Mutating a nanobody against Cas6

The target is the CRISPR-associated endoribonuclease Cas6 from Bacteroidota.

Target sequence, possibly a single domain: MRIYLRLSRNQKVIPFTYQELLVGVIHKWIGSDNVIHGKSGQYSFSWIQNTSATKEGINLGYNSYFFVGSLSDALIKTIIKGIRENPEMFCGVKVTDIQIKNIPDFGKSERFLMASPVLLKIKAEDKIRHVTLLDKDFEEILTNNLKRKLEKAELSSEGFSITLNPDTDYRKTKLVTYKGIENKTSLAPIIINGTQEQIAFVWCNGLGNSTGIGFGAIK

Starting nanobody, numbered sequentially rather than by an antibody scheme: DVQLVESGGGLVQAGGSLRVSCAASGRTFIIGGMGWFRQAPGKEREFVAAINWDRGNTYYADSVKGRFTISRDSAKNTVYLQMNSLKPEDTAVYYCAAAVLFLKLTAGNPRGYNYWGQGTQVTVSS

Folding the sequences together gives this model.
């Protein structure tokens, strides 16, 4: 299930580093630290869409929103309840409306955009390697990351793959600071090949590591 | 992204009926709702009808309520506007529009729509 959260205009300019503020709001709506920690890899959320940049941050407009996806309908319902109890966010922003989106009917090959930067990390020789789209093994490592998540969810990983979309040159790395830690991330159009069930899983869960703190949502 | 193509426009006598269609292609899974707007010569674009894609809720301008019906075919990614009891004042170019975020407030507001078709001419003769 995915919910789209329509936002009011901000009263104060939103800092470019607002990801931590989004995490704080989502955790407030979920309400339980034990639920959050136990479920941090079971949902994803986008960054704010349809914004205007300024020197100091971003401003929201009429059609600004972000979305949260999860395979747990119970988690999504908890977030909806939390929003209804307190729709306030930050910088004077509030949630003004909620759209529930059913899982689409996907084909066997679907094109997506990244709605929040993709973080991909692997352990190599007792060190953490940050993998970006500049690395030749990016597609392989990302595909294997999602295959392991599919298998952990008791889903087949057969025939599943993710590739960068060859029809465009738009590919960007981004340095994202979260709680004082810098993370190398990727933004690119992608193609996901698989069954309806496999693509629906990724659409709800997101890509790569740390989706529960605002990485790897797809649109 | 998403491409919208209208069809079914034409000339019809007053009191007659016409159905216009809008087929969506590309990344159609992002569509949260679709609508119809129209523009007569020398007038501003006005809302006609809209539909929430997943829930099927419909919205109509007062000027077309009871005469026009919006519907969808999810399998074909197509929205229809059935126009009955047509009047000369219904003469306009009819534009299909699609929104990623579709809420009650989106329906009548052209700023809430992300994708637009090229339009199809509907002419109602007396």
């Amino acid at each position: 299930m995915r919910i789209y959260l329509r936002l009011s205009r901000n009263q104060k300019v939103i800092p470019f580093t607002y990801q931590e503020l989004l995490v704080g709001v989502i955790h407030k709506w979920i309400g339980s630290d034990n639920v959050i920690h136990g479920k941090s890899g079971q949902y994803s959320f986008s960054w704010i869409q349809n914004t205007s940049a300024t020197k100091e941050g971003i401003n929201l407009g009429y059609n600004s929103y972000f979305f949260v996806g999860s395979l747990s309908d119970a988690l999504i319902k908890t977030i909806i309840k939390g929003i209804r109890e307190n729709p306030e966010m930050f910088c004077g922003v509030k949630v003004t409306d909620i759209q529930i989106k059913n899982i689409p009917d996907f084909g066997k090959s679907e094109r997506f955009l990244m709605a929040s930067p993709v973080l991909l990390k692997i352990k190599a020789e007792d060190k953490i390697r940050h993998v970006t789209l500049l690395d030749k093994d990016f597609e392989e490592i990302l595909t294997n990351n999602l295959k392991r998540k599919l298998e952990k969810a008791e889903l087949s990983s057969e025939g599943f793959s993710i590739t960068l979309n060859p029809d465009t040159d738009y590919r960007k790395t981004k340095l994202v600071t979260y709680k004082g830690i810098e993370n190398k991330t990727s933004l690119a159009p992608i193609i996901i090949n698989g069954t309806q069930e496999q693509i629906a899983f990724v659409w709800c869960n997101g890509l790569g590591n740390s989706t529960g703190i605002g990485f790897g949502a797809i649109k | 992204d998403v491409q919208l193509v209208e069809s079914g426009g034409g000339l019809v006598q007053a009191g007659g009926s016409l159905r216009v269609s809008c087929a969506a292609s590309g990344r159609t899974f992002i569509i949260g709702g679709m609508g119809w707007f129209r523009q007569a010569p020398g007038k501003e674009r006005e809302f006609v009808a809209a539909i929430n894609w997943d829930r099927g809720n419909t919205y109509y301008a007062d000027s077309v309520k009871g005469r026009f019906t919006i519907s969808r075919d999810s399998a074909k990614n197509t929205v229809y506007l059935q126009m009955n009891s047509l009047k000369p004042e219904d003469t306009a170019v009819y534009y299909c529009a699609a929104a990623v975020l579709f809420l009650k407030l989106t329906a009548g507001n052209p700023r809430g729509y992300n994708y637009w078709g090229q339009g199809t001419q509907v002419t109602v003769s007396s």

All structures and outcomes here are computed predictions, and none comes from a binding measurement.

1. R111Y, in the nanobody's CDR3, is predicted to be tolerated, with no clear gain or loss. The arginine lies against target Y62 but also close to the like charge of target R9, whereas the tyrosine makes no consistent contact. Elsewhere, binder F29 gains contact with target W203. Relief of the repulsion may offset the lost packing. The starting design remains the running best.

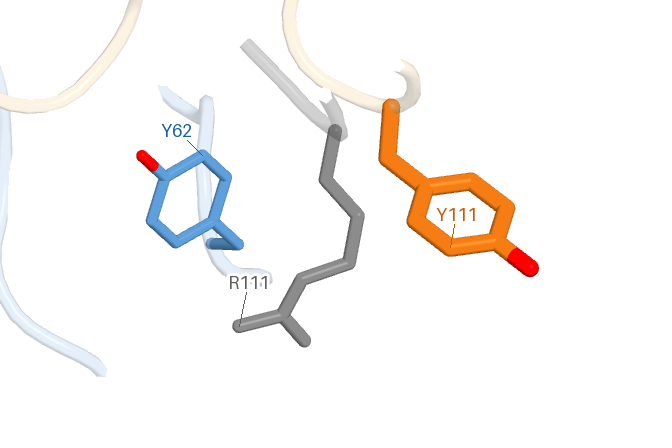
R111Y near target Y62, with the old side chain in gray, the new one in orange and the target in blue. Only one of the repeated predictions is pictured each time, with dashes for its possible hydrogen bonds; the text goes by what most predictions agree on, which may be fewer bonds.

2. L105T, also in CDR3, makes the nanobody more likely to bind, by the model. The leucine hydrogen-bonds to target Y62 through its backbone, while the threonine bonds to target R6 instead, and binder F29 again reaches target W203. A small polar side chain plausibly suits a place beside an arginine better than a larger hydrophobic one. L105T is carried forward.

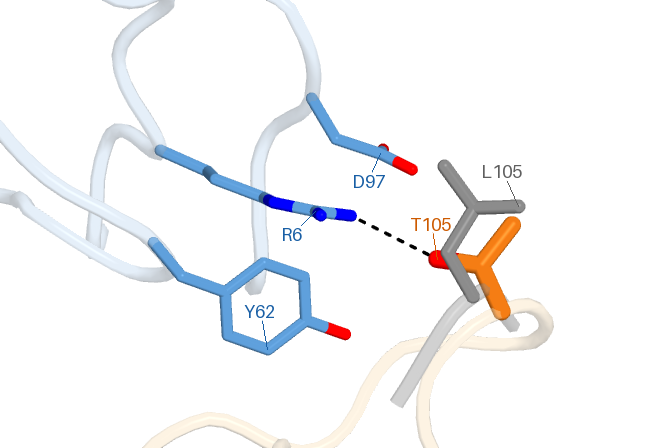
L105T with target R6, Y62 and D97.

3. With G32S added in CDR1, predicted affinity is higher. Glycine only grazes target Q99, but serine forms a hydrogen bond with it. Binder R27 also gains a hydrogen bond to the backbone of target R111, while binder D54 loses its salt bridge to target K101. The likely benefit is a polar partner for the glutamine at little cost in space. The running best is now L105T/G32S.

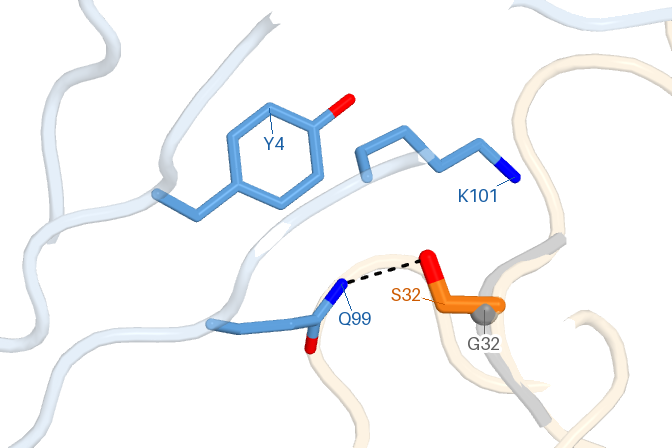
G32S with target Y4, Q99 and K101.

4. I31W, in CDR1, is far inferior by the score. Both residues hydrogen-bond to target K101 through their backbone, so the differences lie elsewhere. Binder R27 and D54 lose their hydrogen bonds to the backbones of target R111 and N102, respectively, and binder L101 leaves target N63, although binder V100 gains target Y65. The bulky indole may shift the surrounding loops. The running best keeps I31.

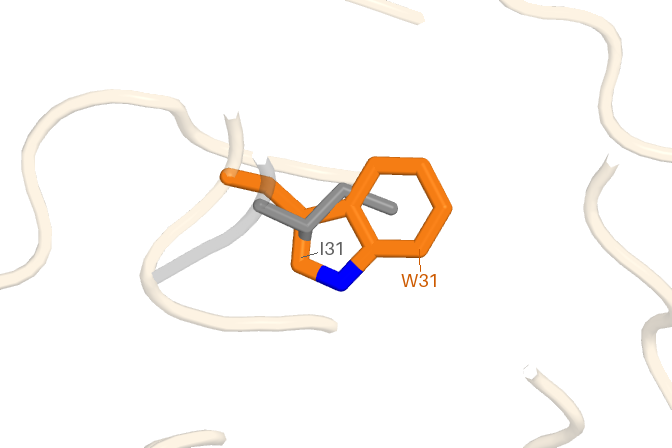
I31W, with no target residue near enough to be drawn.

5. R27F/F29N/V100L, spanning CDR1 and CDR3, is predicted to be severely damaging. In the running best, R27 rests on target R111 and L113 and hydrogen-bonds to the backbones of target R111 and K219. Binder F29 nestles among target P104, F106, E110, F112 and W203, and binder V100 meets target Y4. The mutant cannot be placed reliably on the target, so its contacts are unknown. Taking the phenyl ring out of a largely hydrophobic pocket is a plausible cause, but this mutant does not separate the three mutations. None is kept.

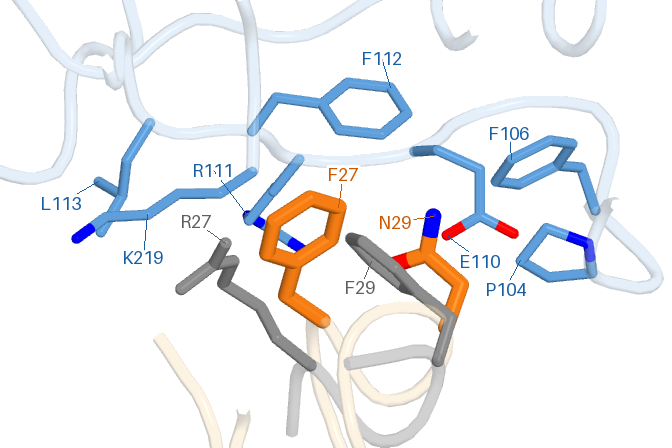
F29N and R27F with target P104, F106, E110, R111, F112, L113 and K219.

6. For I31E/L101Q/L103S, again in CDR1 and CDR3, predicted affinity is much lower. Beforehand, binder L101 contacts target Y4, R6, N63 and Q99, binder L103 lies across target R6, D97 and Q99, and binder I31 makes its backbone bond to target K101. Afterward, no dependable binding arrangement emerges. Polar target residues such as arginine and glutamine have hydrocarbon segments that leucine can cover, and the polar replacements may forfeit that packing, though the blame cannot be assigned to any one mutation. The running best is unchanged.

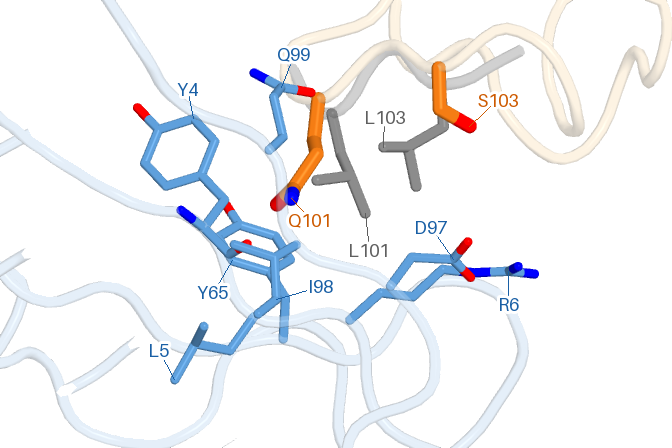
L101Q and L103S laid onto the earlier design's pose, with target Y4, R6, Y65, D97 and Q99 among the residues drawn.

7. T106K, in CDR3, leaves the nanobody far less likely to bind, by the model. The threonine only brushes target R6, Y62 and N63, yet with lysine there the model finds no convincing complex. A long, positively charged side chain may be crowded here or repelled by target R6, so a lightly engaged position is not necessarily free to vary. T106 stays.

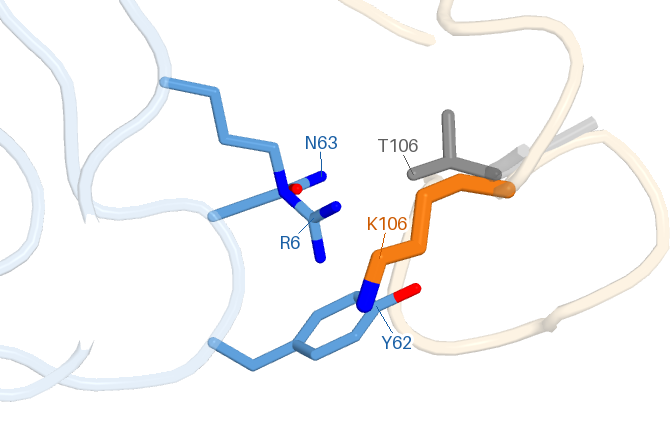
T106K superimposed on the earlier design's pose, beside target R6, Y62 and N63.

8. S32I/F102V/G112Y, with the first mutation in CDR1 and the others in CDR3, is greatly inferior by the score. I32 trades serine's hydrogen bond to target Q99 for packing against target Y4 and Q99. V102 touches target D97 and Q99 but lacks the backbone hydrogen bond that F102 makes to Q99. Y112 reaches target R6, where glycine only skims target Y62 and N63.
Elsewhere, binder R111 gains a backbone bond to target N63, but binder R27 loses its bond to target R111, and binder F29 and V100 part from target E110 and Y4, respectively. The lost hydrogen bonds around Q99 may outweigh the new packing, although the individual effects are unresolved. The mutant is dropped.

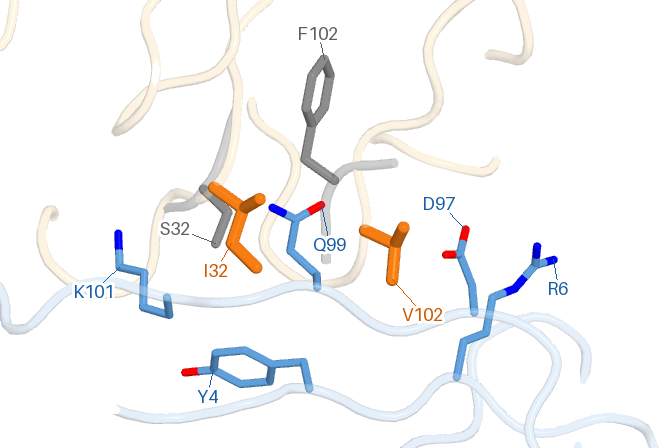
S32I and F102V with target Y4, R6, D97, Q99 and K101.

9. V100T, in CDR3, lowers predicted affinity. Valine sits against the ring of target Y4, whereas threonine makes only glancing contact with target Q99. A hydrogen bond from binder T105 to target R6 shows up in this mutant but does not rescue it. Because valine and threonine are nearly the same shape, the result suggests that this spot prefers a methyl group to a hydroxyl. V100 is retained.

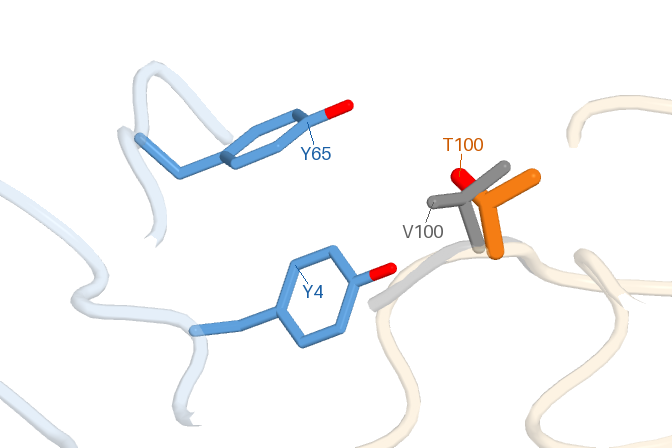
V100T with target Y4 and Y65.

10. I31Q, in CDR1, is predicted to be highly damaging. Isoleucine's only clear contact is its backbone hydrogen bond to target K101, which glutamine could in principle also make, yet the mutant has no trustworthy placement on the target. The contacts do not explain this. Taken with I31W, it may mean that a branched aliphatic side chain helps hold CDR1 in shape. The running best stands.

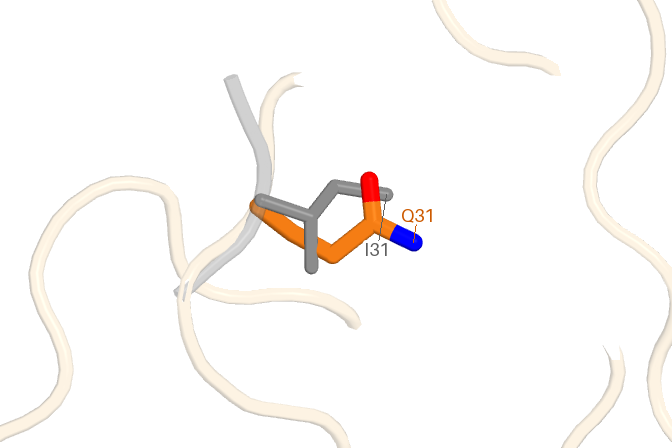
I31Q laid onto the earlier design's pose, with no target residue close enough to appear.

11. With F29E in CDR1, the nanobody is much less likely to bind, by the model. Phenylalanine fills the pocket formed by target P104, F106, E110, F112 and W203 while its backbone bonds to target K101; with glutamate, the model settles on no reliable complex. A carboxylate would probably be costly to bury among those rings, especially beside the negative charge of target E110. This single mutation shows that changing position 29 alone can undo the predicted interface. F29 stays.

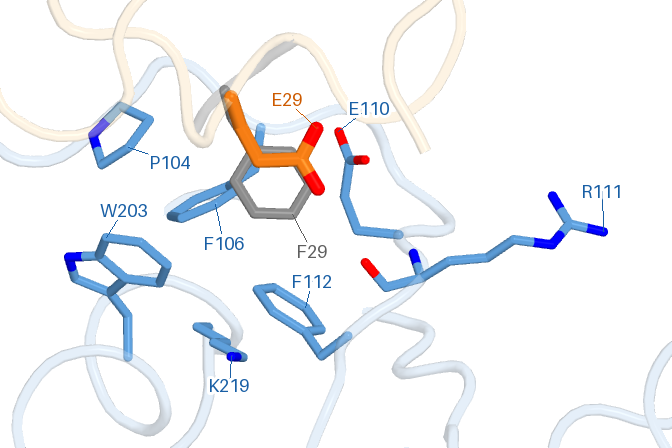
F29E overlaid on the earlier design's pose, with target P104, F106, E110, R111, F112, W203 and K219.

12. R27Y/L101I/G112Y, across CDR1 and CDR3, is superior by the score. Y27 gives up arginine's hydrogen bonds to the target backbone and lies along target R111, F112 and L113. I101 keeps leucine's contacts with target Y4 and R6, exchanges N63 and Q99 for L5, and adds a hydrogen bond from its own backbone to R6. Y112 rests against target R6 and Y62, where glycine has almost no contact.
Elsewhere, framework residue D1 of the binder forms a salt bridge with target K219, and binder I30 meets target Y4 and K219. Binder F29 loses its backbone bond to target K101, and binder D54 leaves target N102. Broader packing from both loops probably outweighs these losses, but no single mutation can take the credit, and G112Y also occurs in the much poorer mutant 8. All three join the running best.

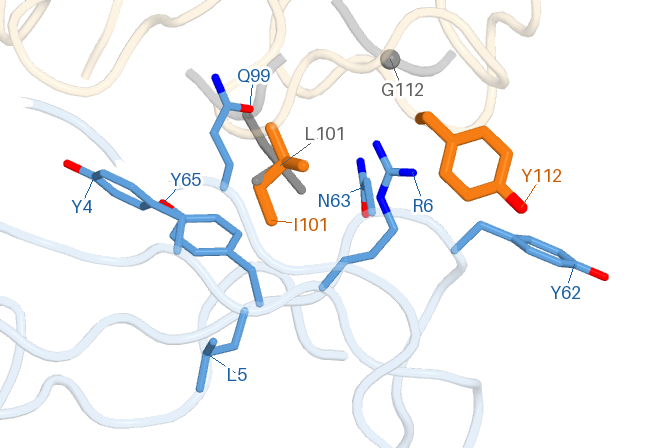
L101I and G112Y with target Y4, L5, R6, Y62, N63, Y65 and Q99.

13. F29Y, in CDR1, gives lower predicted affinity than the new running best. Tyrosine keeps the contacts with target P104, F106, E110 and W203 and adds hydrogen bonds to target E110 and the backbone of target D105, but it loses target F112. Accommodating the hydroxyl may displace the ring, and the new bonds may not repay the cost of stripping water from it. The mutation is not kept.

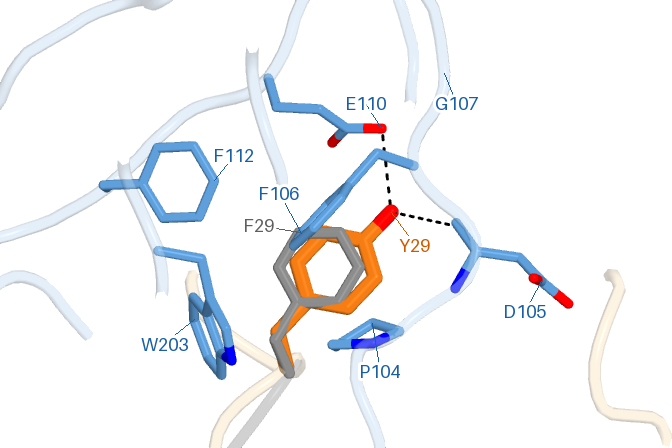
F29Y with target P104, D105, F106, G107, E110, F112 and W203.

14. V100M, in CDR3, is predicted to be strongly damaging. In the running best, valine contacts both target Y4 and Y65, while methionine keeps only Y65. Other binder residues suffer too: I30 loses target Y4, S32 loses a hydrogen bond to target K101, and I101 loses target L5. The longer side chain seems to disturb the seating of both loops, which, together with V100T, suggests that size and hydrophobicity each matter here. V100 remains.

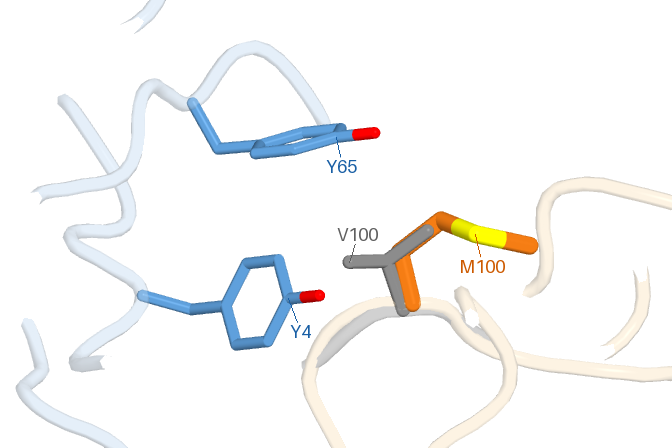
V100M with target Y4 and Y65.

The overall best design is mutant 12, which carries R27Y/G32S/L101I/L105T/G112Y. Its predicted affinity is far higher than that of the starting nanobody, and its interface is modelled with confidence.

Final sequence: DVQLVESGGGLVQAGGSLRVSCAASGYTFIISGMGWFRQAPGKEREFVAAINWDRGNTYYADSVKGRFTISRDSAKNTVYLQMNSLKPEDTAVYYCAAAVIFLKTTAGNPRYYNYWGQGTQVTVSS

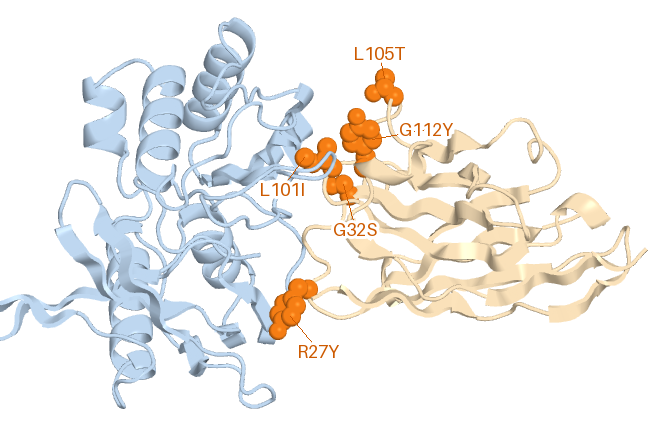
The whole final complex, with the target in pale blue, the binder in pale orange and the side chains that differ from the start as orange spheres.

Against this face of Cas6, the predictions favor closely fitted hydrophobic side chains in CDR1 and CDR3, supported by small polar ones. The clearest preference is for phenylalanine at binder position 29, in the pocket lined by target P104, F106, F112 and W203. Position 100 is best served by a compact, nonpolar valine against target Y4 and Y65, and position 31 by isoleucine, even though its contact is through the backbone. Tyrosines at 27 and 112 and isoleucine at 101 are favored as a set, covering target R111 to L113, Y4 to R6, and Y62.

Among the binder's polar positions, the predictions favor serine at 32, facing target Q99 and K101, and threonine at 105 and 106, with T106 supplying the hydrogen bond to target R6 in the final design. That design also has backbone hydrogen bonds from binder I31, I101 and F102, and salt bridges from binder D1 and D54 to target K219 and K101, respectively. By the model, the things to avoid are charge or a hydroxyl at 29, a bulky or polar replacement at 31, added polarity or length at 100, and lysine at 106. Polar residues at 101 and 103, and changes that remove the hydrogen bonds to target Q99, also look unfavorable, though that evidence comes only from combined mutations.